# Mutating a nanobody against a bacterial HPr protein

The target was an HPr family phosphocarrier protein from a betaproteobacterium, and the binder was a 117-residue nanobody.

Target sequence: MQTRLIELTNRLGLHARACAKIVRVASQFRCNISLVWNGRCASASSIMAVMLLAASVGATIRVETSGPDEAEAMTAMVELIAGQFGEDR

Starting nanobody: EVQLVESGGGLVQPGGSLRLSCAASGGTIRVKIMGWFRQAPGKEREFVAAIDIVNGRTAYADSVKGRFTISADNSKNTAYLQMNSLKPEDTAVYYCAKDGKDGGLDWGQGTLVTVSS

Here is the predicted structure of the unmutated complex.
């Protein structure tokens, strides 16, 4: 299992388009991927669960990956979030 | 196959209130998280609110915090959206949503809310 802390720096945080991108990227991997914030845990396989986190810009999210491709999945999630979901600002 | 049916939309004056309902029926899988999205003409659907009907946790879009309240009746597989202090910018078709297969969303047919004097 891998765990990484990463800060949301995109202006809108975990809004609907960002959540959809998380789910789409996560679907490329076989491992379990979870996002944790403010005592709440969401599977990255569920767009509704990720949106329910309601994390805004400046939130520090814990990403957890567990399974056969957990290292590759972590790299992809960190790159997506650090790249601000491909958004301007 | 679970079906989502929204009701409660209508015409209301600014400052008014409406309560939307979304009933989940059919299918073999219990719905755990239900939510509301809305779509104004010419805009993308945007998140409004969601509730985990098992543990009661909620989330709201910033634009509706303090004015809208989502709740659920777990025994009826139903979510409610109480909308108070309505503004003209809240005018939209409101859709109930749940997770679908393959990571997308399943939607109801929508209920129109119009806020106008």
């Amino acid at each position: 299992m891998q765990t990484r802390l990463i800060e949301l720096t995109n202006r809108l945080g975990l809004h609907a388009r960002a959540c959809a991108k998380i789910v789409r990227v996560a679907s490329q991997f076989r491992c379990n991927i979870s996002l944790v914030w403010n005592g709440r845990c969401a599977s990255a396989s569920s767009i509704m669960a990720v949106m329910l986190l309601a994390a805004s810009v400046g939130a520090t999210i814990r990403v957890e990956t567990s399974g056969p491709d957990e290292a590759e999945a972590m790299t992809a999630m960190v790159e997506l979030i650090a790249g601000q979901f491909g958004e301007d600002r | 196959e679970v079906q989502l049916v929204e009701s409660g939309g209508g015409l209301v004056q600014p400052g008014g209130s409406l309560r939307l309902s979304c009933a989940a029926s059919g299918g073999t899988i219990r719905v755990k998280i239900m939510g509301w999205f809305r779509q104004a003409p010419g805009k993308e659907r945007e998140f409004v609110a969601a509730i985990d009907i098992v543990n009661g946790r909620t989330a709201y879009a910033d634009s509706v915090k303090g004015r809208f309240t989502i709740s659920a009746d777990n025994s009826k597989n139903t979510a409610y959206l109480q909308m108070n202090s309505l503004k003209p910018e809240d005018t939209a078709v409101y859709y109930c949503a749940k997770d679908g297969k393959d990571g997308g969303l399943d939607w109801g047919q929508g209920t129109l809310v119009t806020v106008s004097s």

Residues are numbered sequentially along each chain, without an antibody numbering scheme. The site centred on the target's S46 and the mostly hydrophobic helical stretch after it, made up of I47, M48, A49, M51 and L52. Nearby lay R17 on another helix and R40 on a strand.

In the starting model, the nanobody covered this patch with I33 from CDR1, A59 from CDR2, D99 and L105 from CDR3, and the framework residues F37 and F47. Its E44 formed a salt bridge with the target's R17. All structures were predicted, and every statement about binding rests on a computed assessment of those interfaces, with nothing measured. Each mutant was compared with the template, meaning the best design up to that point.

## R57→N

R57→N, in CDR2, was predicted to strengthen binding. The original arginine lay against the target's R40, which put two positive charges close together. Asparagine kept the contact with R40 while removing the charge on the nanobody's side, so relief of repulsion was the likely source of the gain. This mutant became the template.

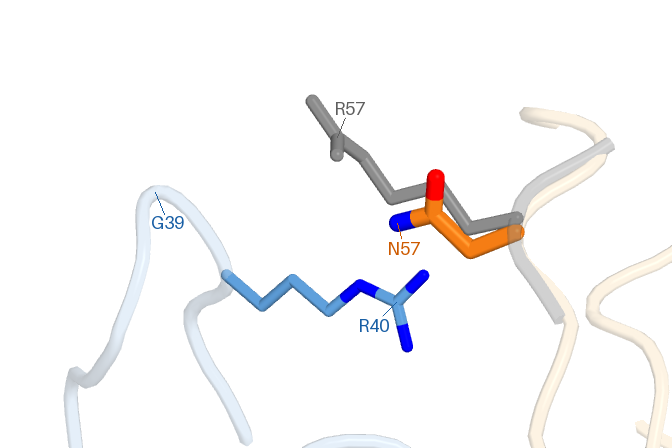
R57→N beside the target's G39 and R40, with the old side chain in gray, the new one in orange and target residues in blue. Each close-up shows one of several predicted models, with close polar atoms joined by dashes; the text goes by what most predictions agree on, which may be fewer bonds.

## A50→M

Binding was predicted to strengthen again with A50→M, also in CDR2. Alanine had reached only the target's L52, whereas methionine lay against M48 and M51 as well. The nanobody's A59 lost its close contact with L52 in the process.

Methionine is long, nonpolar and flexible, which suits an uneven hydrophobic surface, and it probably filled space that alanine had left empty. The mutation was carried forward, so the template now held both N57 and M50.

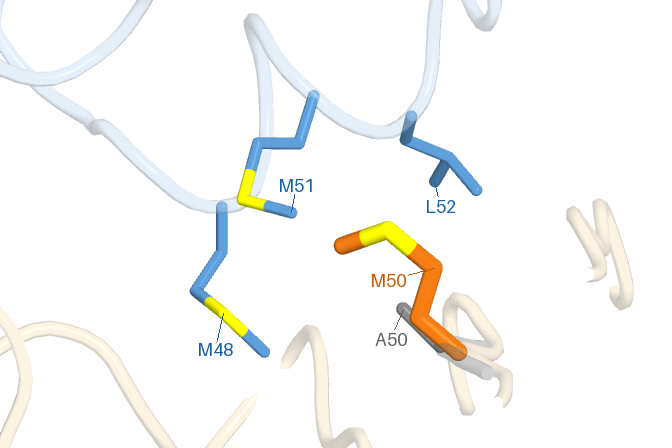
A50→M with the target's M48, M51 and L52.

## G104→Y

G104→Y, in CDR3, left predicted binding essentially unchanged. Glycine had only grazed the target's I47, and the much larger tyrosine did no more than brush I47 and R24. Elsewhere, the nanobody's F37 gained contact with the target's A16, and the backbone of its G103 formed a hydrogen bond to R24.

These additions brought no net benefit, and the ring itself apparently found little surface to settle on. The template kept its glycine.

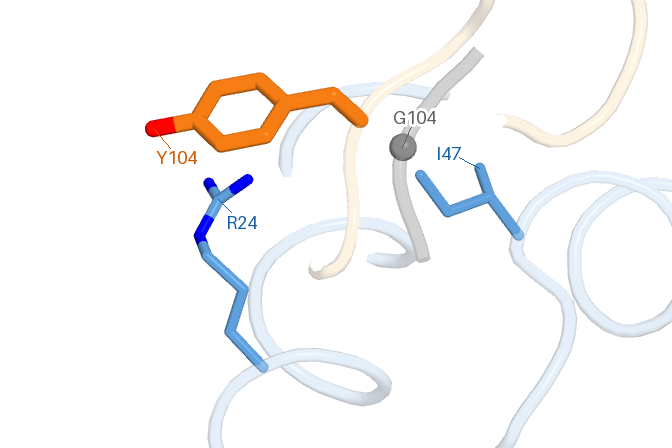
G104→Y with the target's R24 and I47.

## A59→Y

The CDR2 mutation A59→Y was expected to hurt binding badly. In the template, A59 sat just within reach of the target's L52 and A54. Tyrosine made firmer contact with A54, but the neighbouring interactions gave way: the nanobody's N57 came off both R40 and L52, and the backbone of its T58 lost a hydrogen bond to R40.

The likeliest reading was that the ring needed more room than was available and pushed this part of CDR2 away from the target. Alanine was retained.

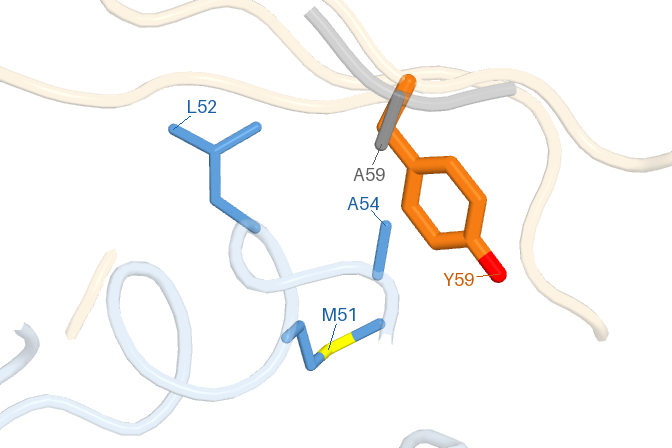
A59→Y with the target's M51, L52 and A54.

## G103→N

No real change in binding was predicted for G103→N. This CDR3 glycine had made only marginal contact with the target's V23 and I47. Asparagine rested against V23 and R24 and formed a hydrogen bond to the target's S27.

The new contacts did not account for the flat result. One possibility was that a hydrogen bond at the rim of the interface merely replaced bonds to water. The mutation was not kept.

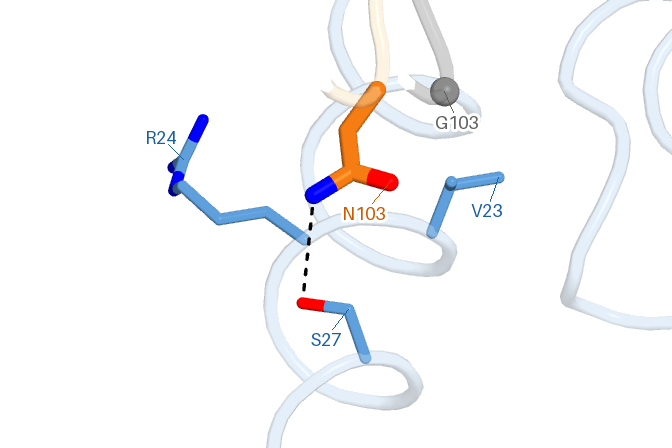
G103→N with the target's V23, R24 and S27.

## I33→L

I33→L, in CDR1, was predicted to weaken binding sharply. Isoleucine had lain against the target's M48, A49 and L52. Leucine held on to M48 and A49 but no longer reached L52.

The two side chains have the same atoms and similar hydrophobicity, but isoleucine branches next to the backbone and leucine one carbon further out. So large a penalty suggested that this position depended on a precise shape. I33 stayed in the template.

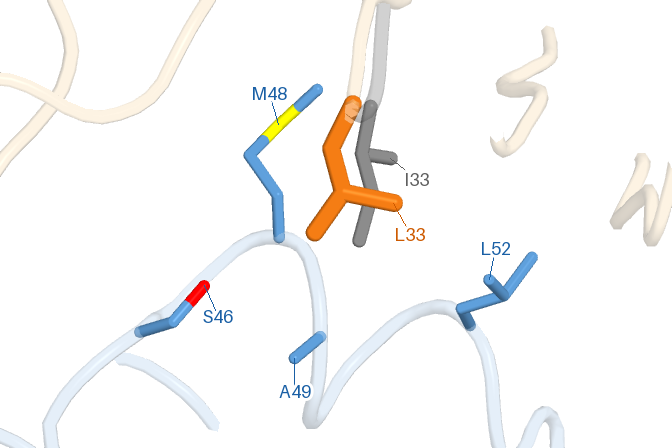
I33→L with the target's S46, M48, A49 and L52.

## N57→G

Returning to position 57, N57→G was expected to hurt binding. The template's asparagine was in contact with the target's R40 and L52, and glycine was left only faintly touching either. Glycine may also have made the loop more flexible.

Set beside the arginine result, this suggested that removing the positive charge was only part of what asparagine offered, and that its packing mattered too. N57 was kept.

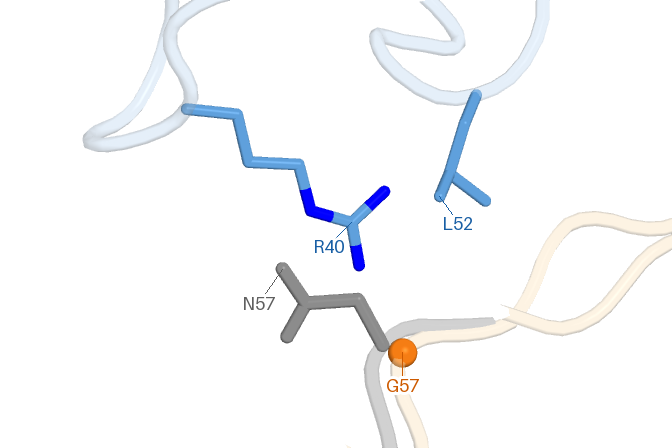
N57→G with the target's R40 and L52.

## G103→I

With G103→I, predicted binding stayed about level with the template. Where glycine had skimmed the target's V23 and I47, isoleucine settled against V23 and R24, much as asparagine had, though without the hydrogen bond.

A polar and a nonpolar side chain had now given the same result, which implied that this CDR3 position had room for either but contributed little. The template was unchanged.

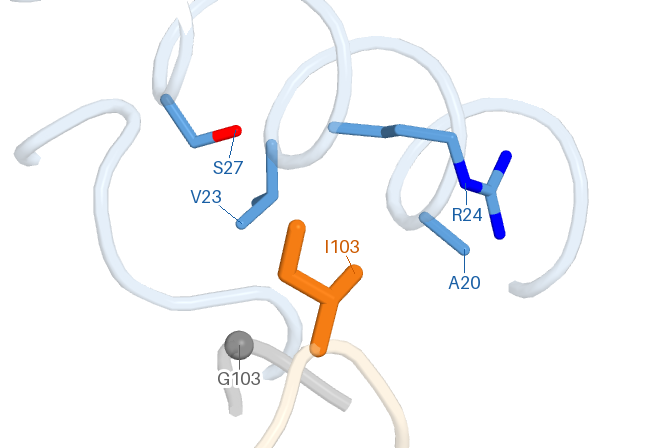
G103→I with the target's A20, V23, R24 and S27.

## D52→S

D52→S, in CDR2, was predicted to be neutral for binding. The nanobody's aspartate had been at the very edge of contact with the target's L52, and the same was true of serine. Neither had a polar partner on the target, which probably explained why shortening the side chain and removing its charge mattered so little. The aspartate remained.

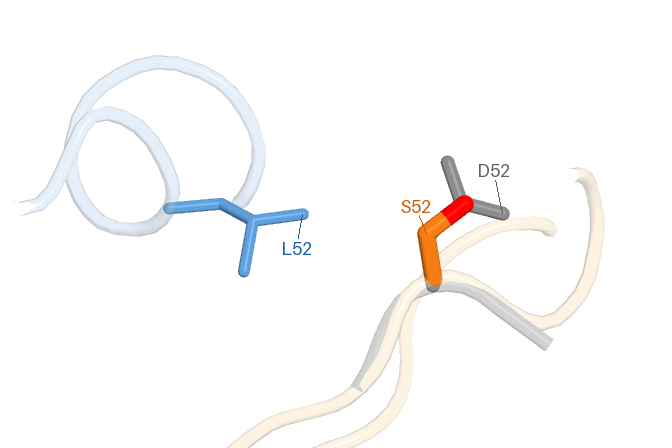
The nanobody's D52→S with the target's L52.

## T58→I

The CDR2 mutation T58→I was expected neither to help nor to hurt. Threonine had formed a hydrogen bond to the target's R40 through its backbone, and isoleucine preserved it.

A backbone interaction can survive a change of side chain as long as the chain stays in place, and these two residues, both branched next to the backbone, favour similar conformations. The template retained T58.

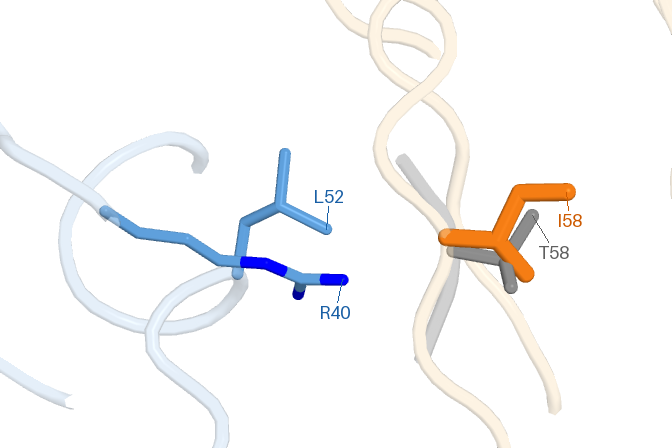
T58→I with the target's R40 and L52.

## I33→H

A large weakening of binding was predicted for I33→H. Histidine still touched the target's M48, A49 and L52, just as isoleucine had, and the nanobody's A59 regained contact with L52. However, its N57 lost contact with L52, and its D99 lost the hydrogen bond to the backbone of the target's I47.

A flat, polar ring probably fitted this nonpolar surface poorly and shifted the residues around it. As with leucine, the result pointed to a need for isoleucine's particular shape, and I33 was kept.

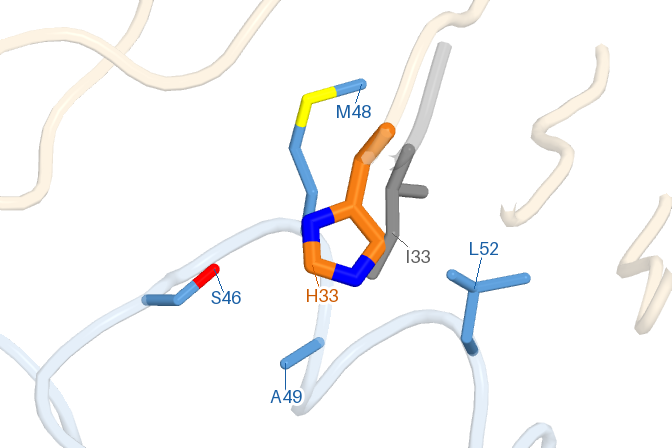
I33→H with the target's S46, M48, A49 and L52.

## D99→G

D99→G, in CDR3, was predicted to weaken binding severely. In the template, the aspartate lay against the target's S46 and M48, and formed hydrogen bonds to S46 and to the backbone of I47 and M48. Backbone NH groups at the start of a helix lack partners within it, and a carboxylate is well suited to capping them.

Glycine had no side chain to do this. The mutant could not be placed on the target with confidence, so the loss of an anchor was an inference from the template's structure. D99 was retained.

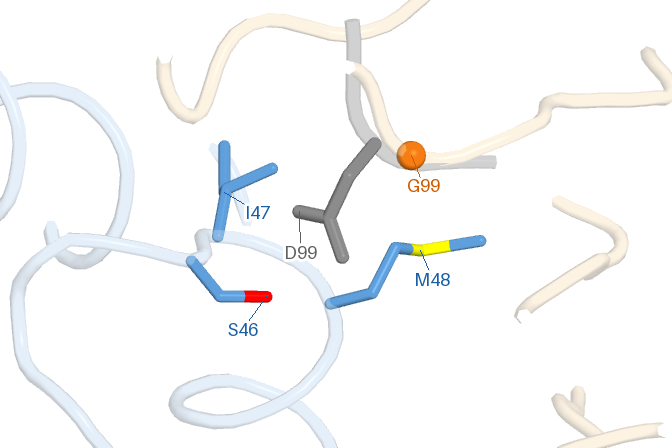
D99→G with the target's S46, I47 and M48.

## A59→L

A59→L was expected to hurt binding, though less than tyrosine had at this position. Leucine turned alanine's glancing contacts with the target's L52 and A54 into close ones. The cost was the same as before: the nanobody's N57 left R40 and L52, and its T58 lost the backbone hydrogen bond to R40.

Both larger residues had thus gained local contact while disturbing their neighbours, which suggested that position 59 had to be small for CDR2 to sit properly. The template kept A59.

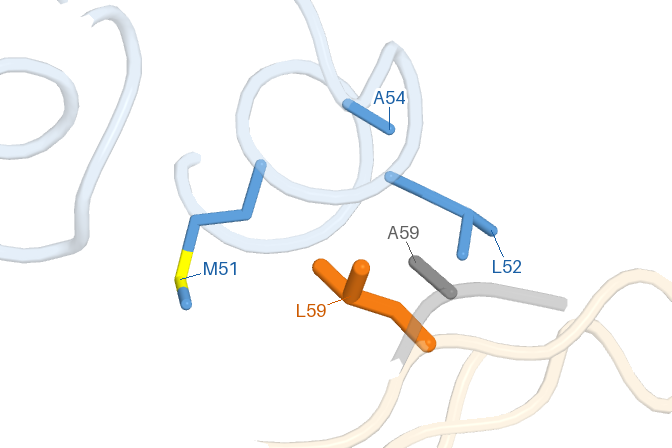
A59→L with the target's M51, L52 and A54.

## D99→N

Predicted binding was far weaker with D99→N. No reliable pose emerged, so there were no new contacts to compare with aspartate's hydrogen bonds to the target's S46, I47 and M48.

Asparagine is almost the same size as aspartate, but it is neutral and replaces an accepting oxygen with a donating NH2 group. Facing backbone donors on the target, size alone was apparently insufficient, and the carboxylate itself seemed to be needed. The mutation was dropped.

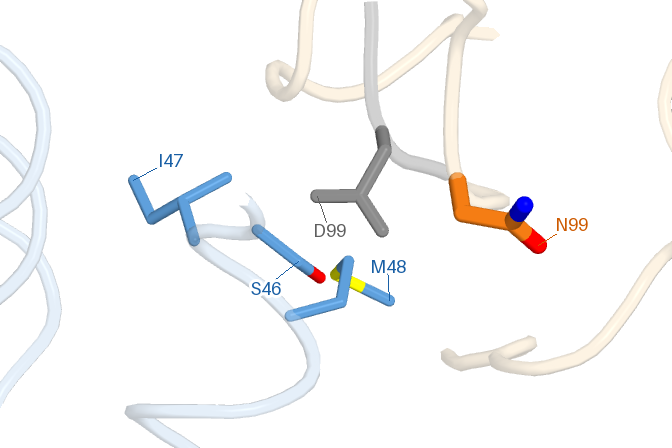
D99→N laid onto the template's pose, with the target's S46, I47 and M48.

## D99→Q

D99→Q was likewise expected to hurt greatly, and its position on the target was left uncertain. Glutamine lacks the charge, as asparagine does, and is one carbon longer. It presumably could not reproduce aspartate's close fit against the target's S46 and the backbone that follows. The template again kept D99.

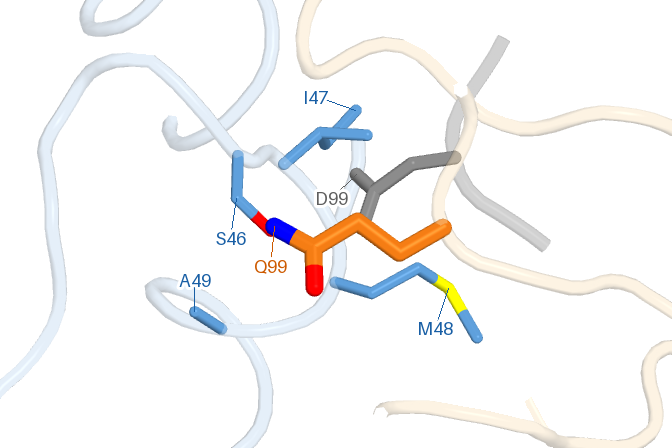
D99→Q laid onto the template's pose, with the target's S46, I47, M48 and A49.

## K98→W

For K98→W, in CDR3, the prediction was a steep weakening of binding. Lysine had made only slight contact with the target's M48, and the mutant gave no trustworthy complex, so the contacts did not explain the size of the loss.

Position 98 lay at the base of CDR3, immediately before D99. A bulky indole there may have distorted the loop or crowded the target's M48. Lysine stayed.

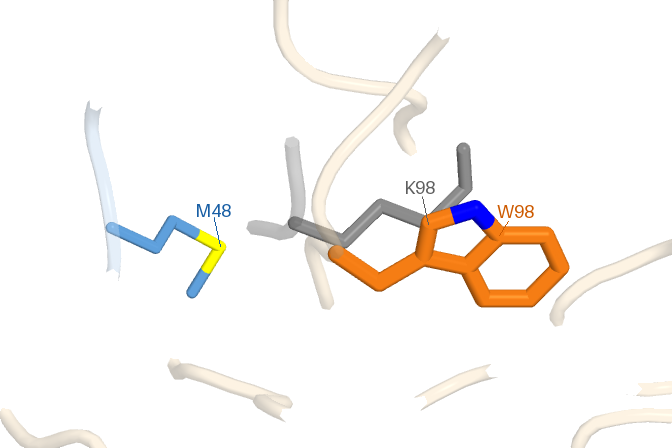
K98→W with the target's M48.

## G35→L

G35→L, at the end of CDR1, was predicted to weaken binding heavily. Glycine had only just reached the target's M48, and the leucine mutant could not be confidently positioned.

In the template, G35 lay among I33, F37 and M50, the nanobody residues that received the target's M48 and M51. Its lack of a side chain may have left room for the target's helix, room that leucine would have taken up. Glycine was kept.

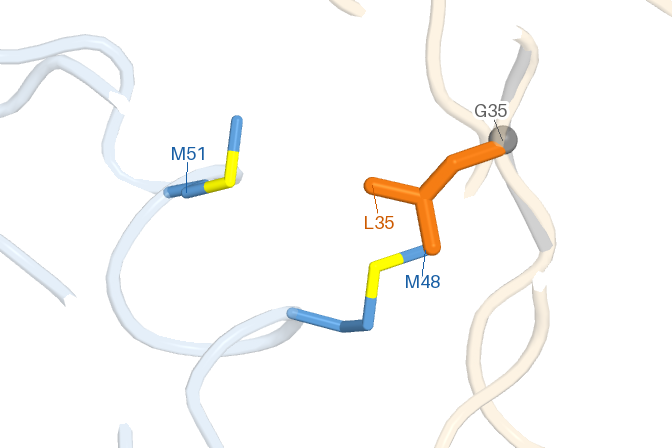
G35→L laid onto the template's pose, with the target's M48 and M51.

## D99→W

D99→W was expected to hurt binding severely. Here too the model offered no dependable arrangement of the complex. Tryptophan is bulky and cannot accept the hydrogen bonds that aspartate took from the target's S46 and the backbone of I47 and M48.

Small, amide and aromatic replacements had all fared badly, so the simplest shared explanation was the loss of the carboxylate. The template was left as it was.

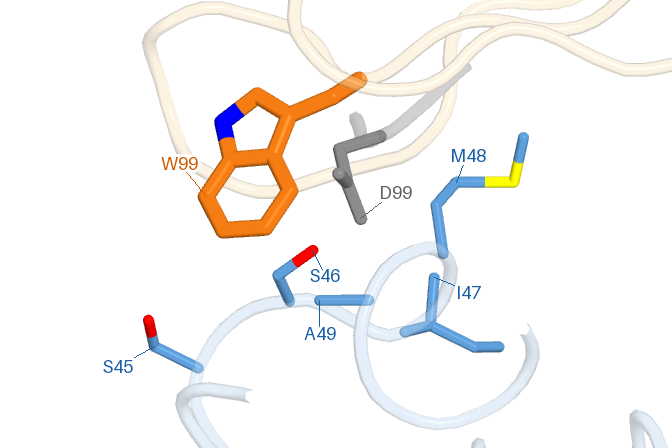
D99→W laid onto the template's pose, with the target's S45, S46, I47, M48 and A49.

## The final design and what the target wants

The best design was R57→N/A50→M. It was predicted to bind far more strongly than the starting nanobody, although confidence in its modelled interface was only moderate.

Final nanobody: EVQLVESGGGLVQPGGSLRLSCAASGGTIRVKIMGWFRQAPGKEREFVAMIDIVNGNTAYADSVKGRFTISADNSKNTAYLQMNSLKPEDTAVYYCAKDGKDGGLDWGQGTLVTVSS

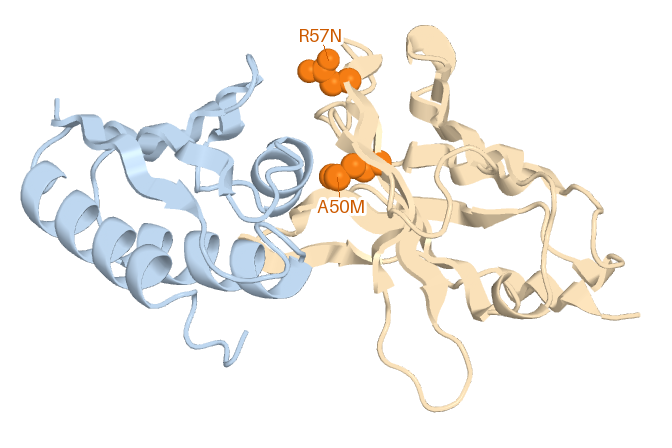
The final complex, with the target in pale blue, the nanobody in pale orange and the side chains that differ from the start as orange spheres.

The predictions favoured a nonpolar surface closely fitted to the target's I47, M48, A49, M51 and L52. On the nanobody, that meant isoleucine specifically at position 33 and a long, flexible methionine at 50. Its F37, F47 and L105 completed that surface and its E44 paired with the target's R17, though none of these was tested by mutation.

Among polar contacts, the predictions most clearly favoured aspartate at 99, capping the target's helix beside S46. Next to the target's R40, they preferred a neutral side chain at 57 that was large enough to make contact, with the backbone of residue 58 held close enough for a hydrogen bond.

The changes tried at nanobody positions 52, 58, 103 and 104 made little predicted difference, even when they added contacts. What the predictions argued against was a positive charge facing R40, glycine at 57, extra bulk at 35, 59 or 98, and any of the tested replacements for I33 or D99.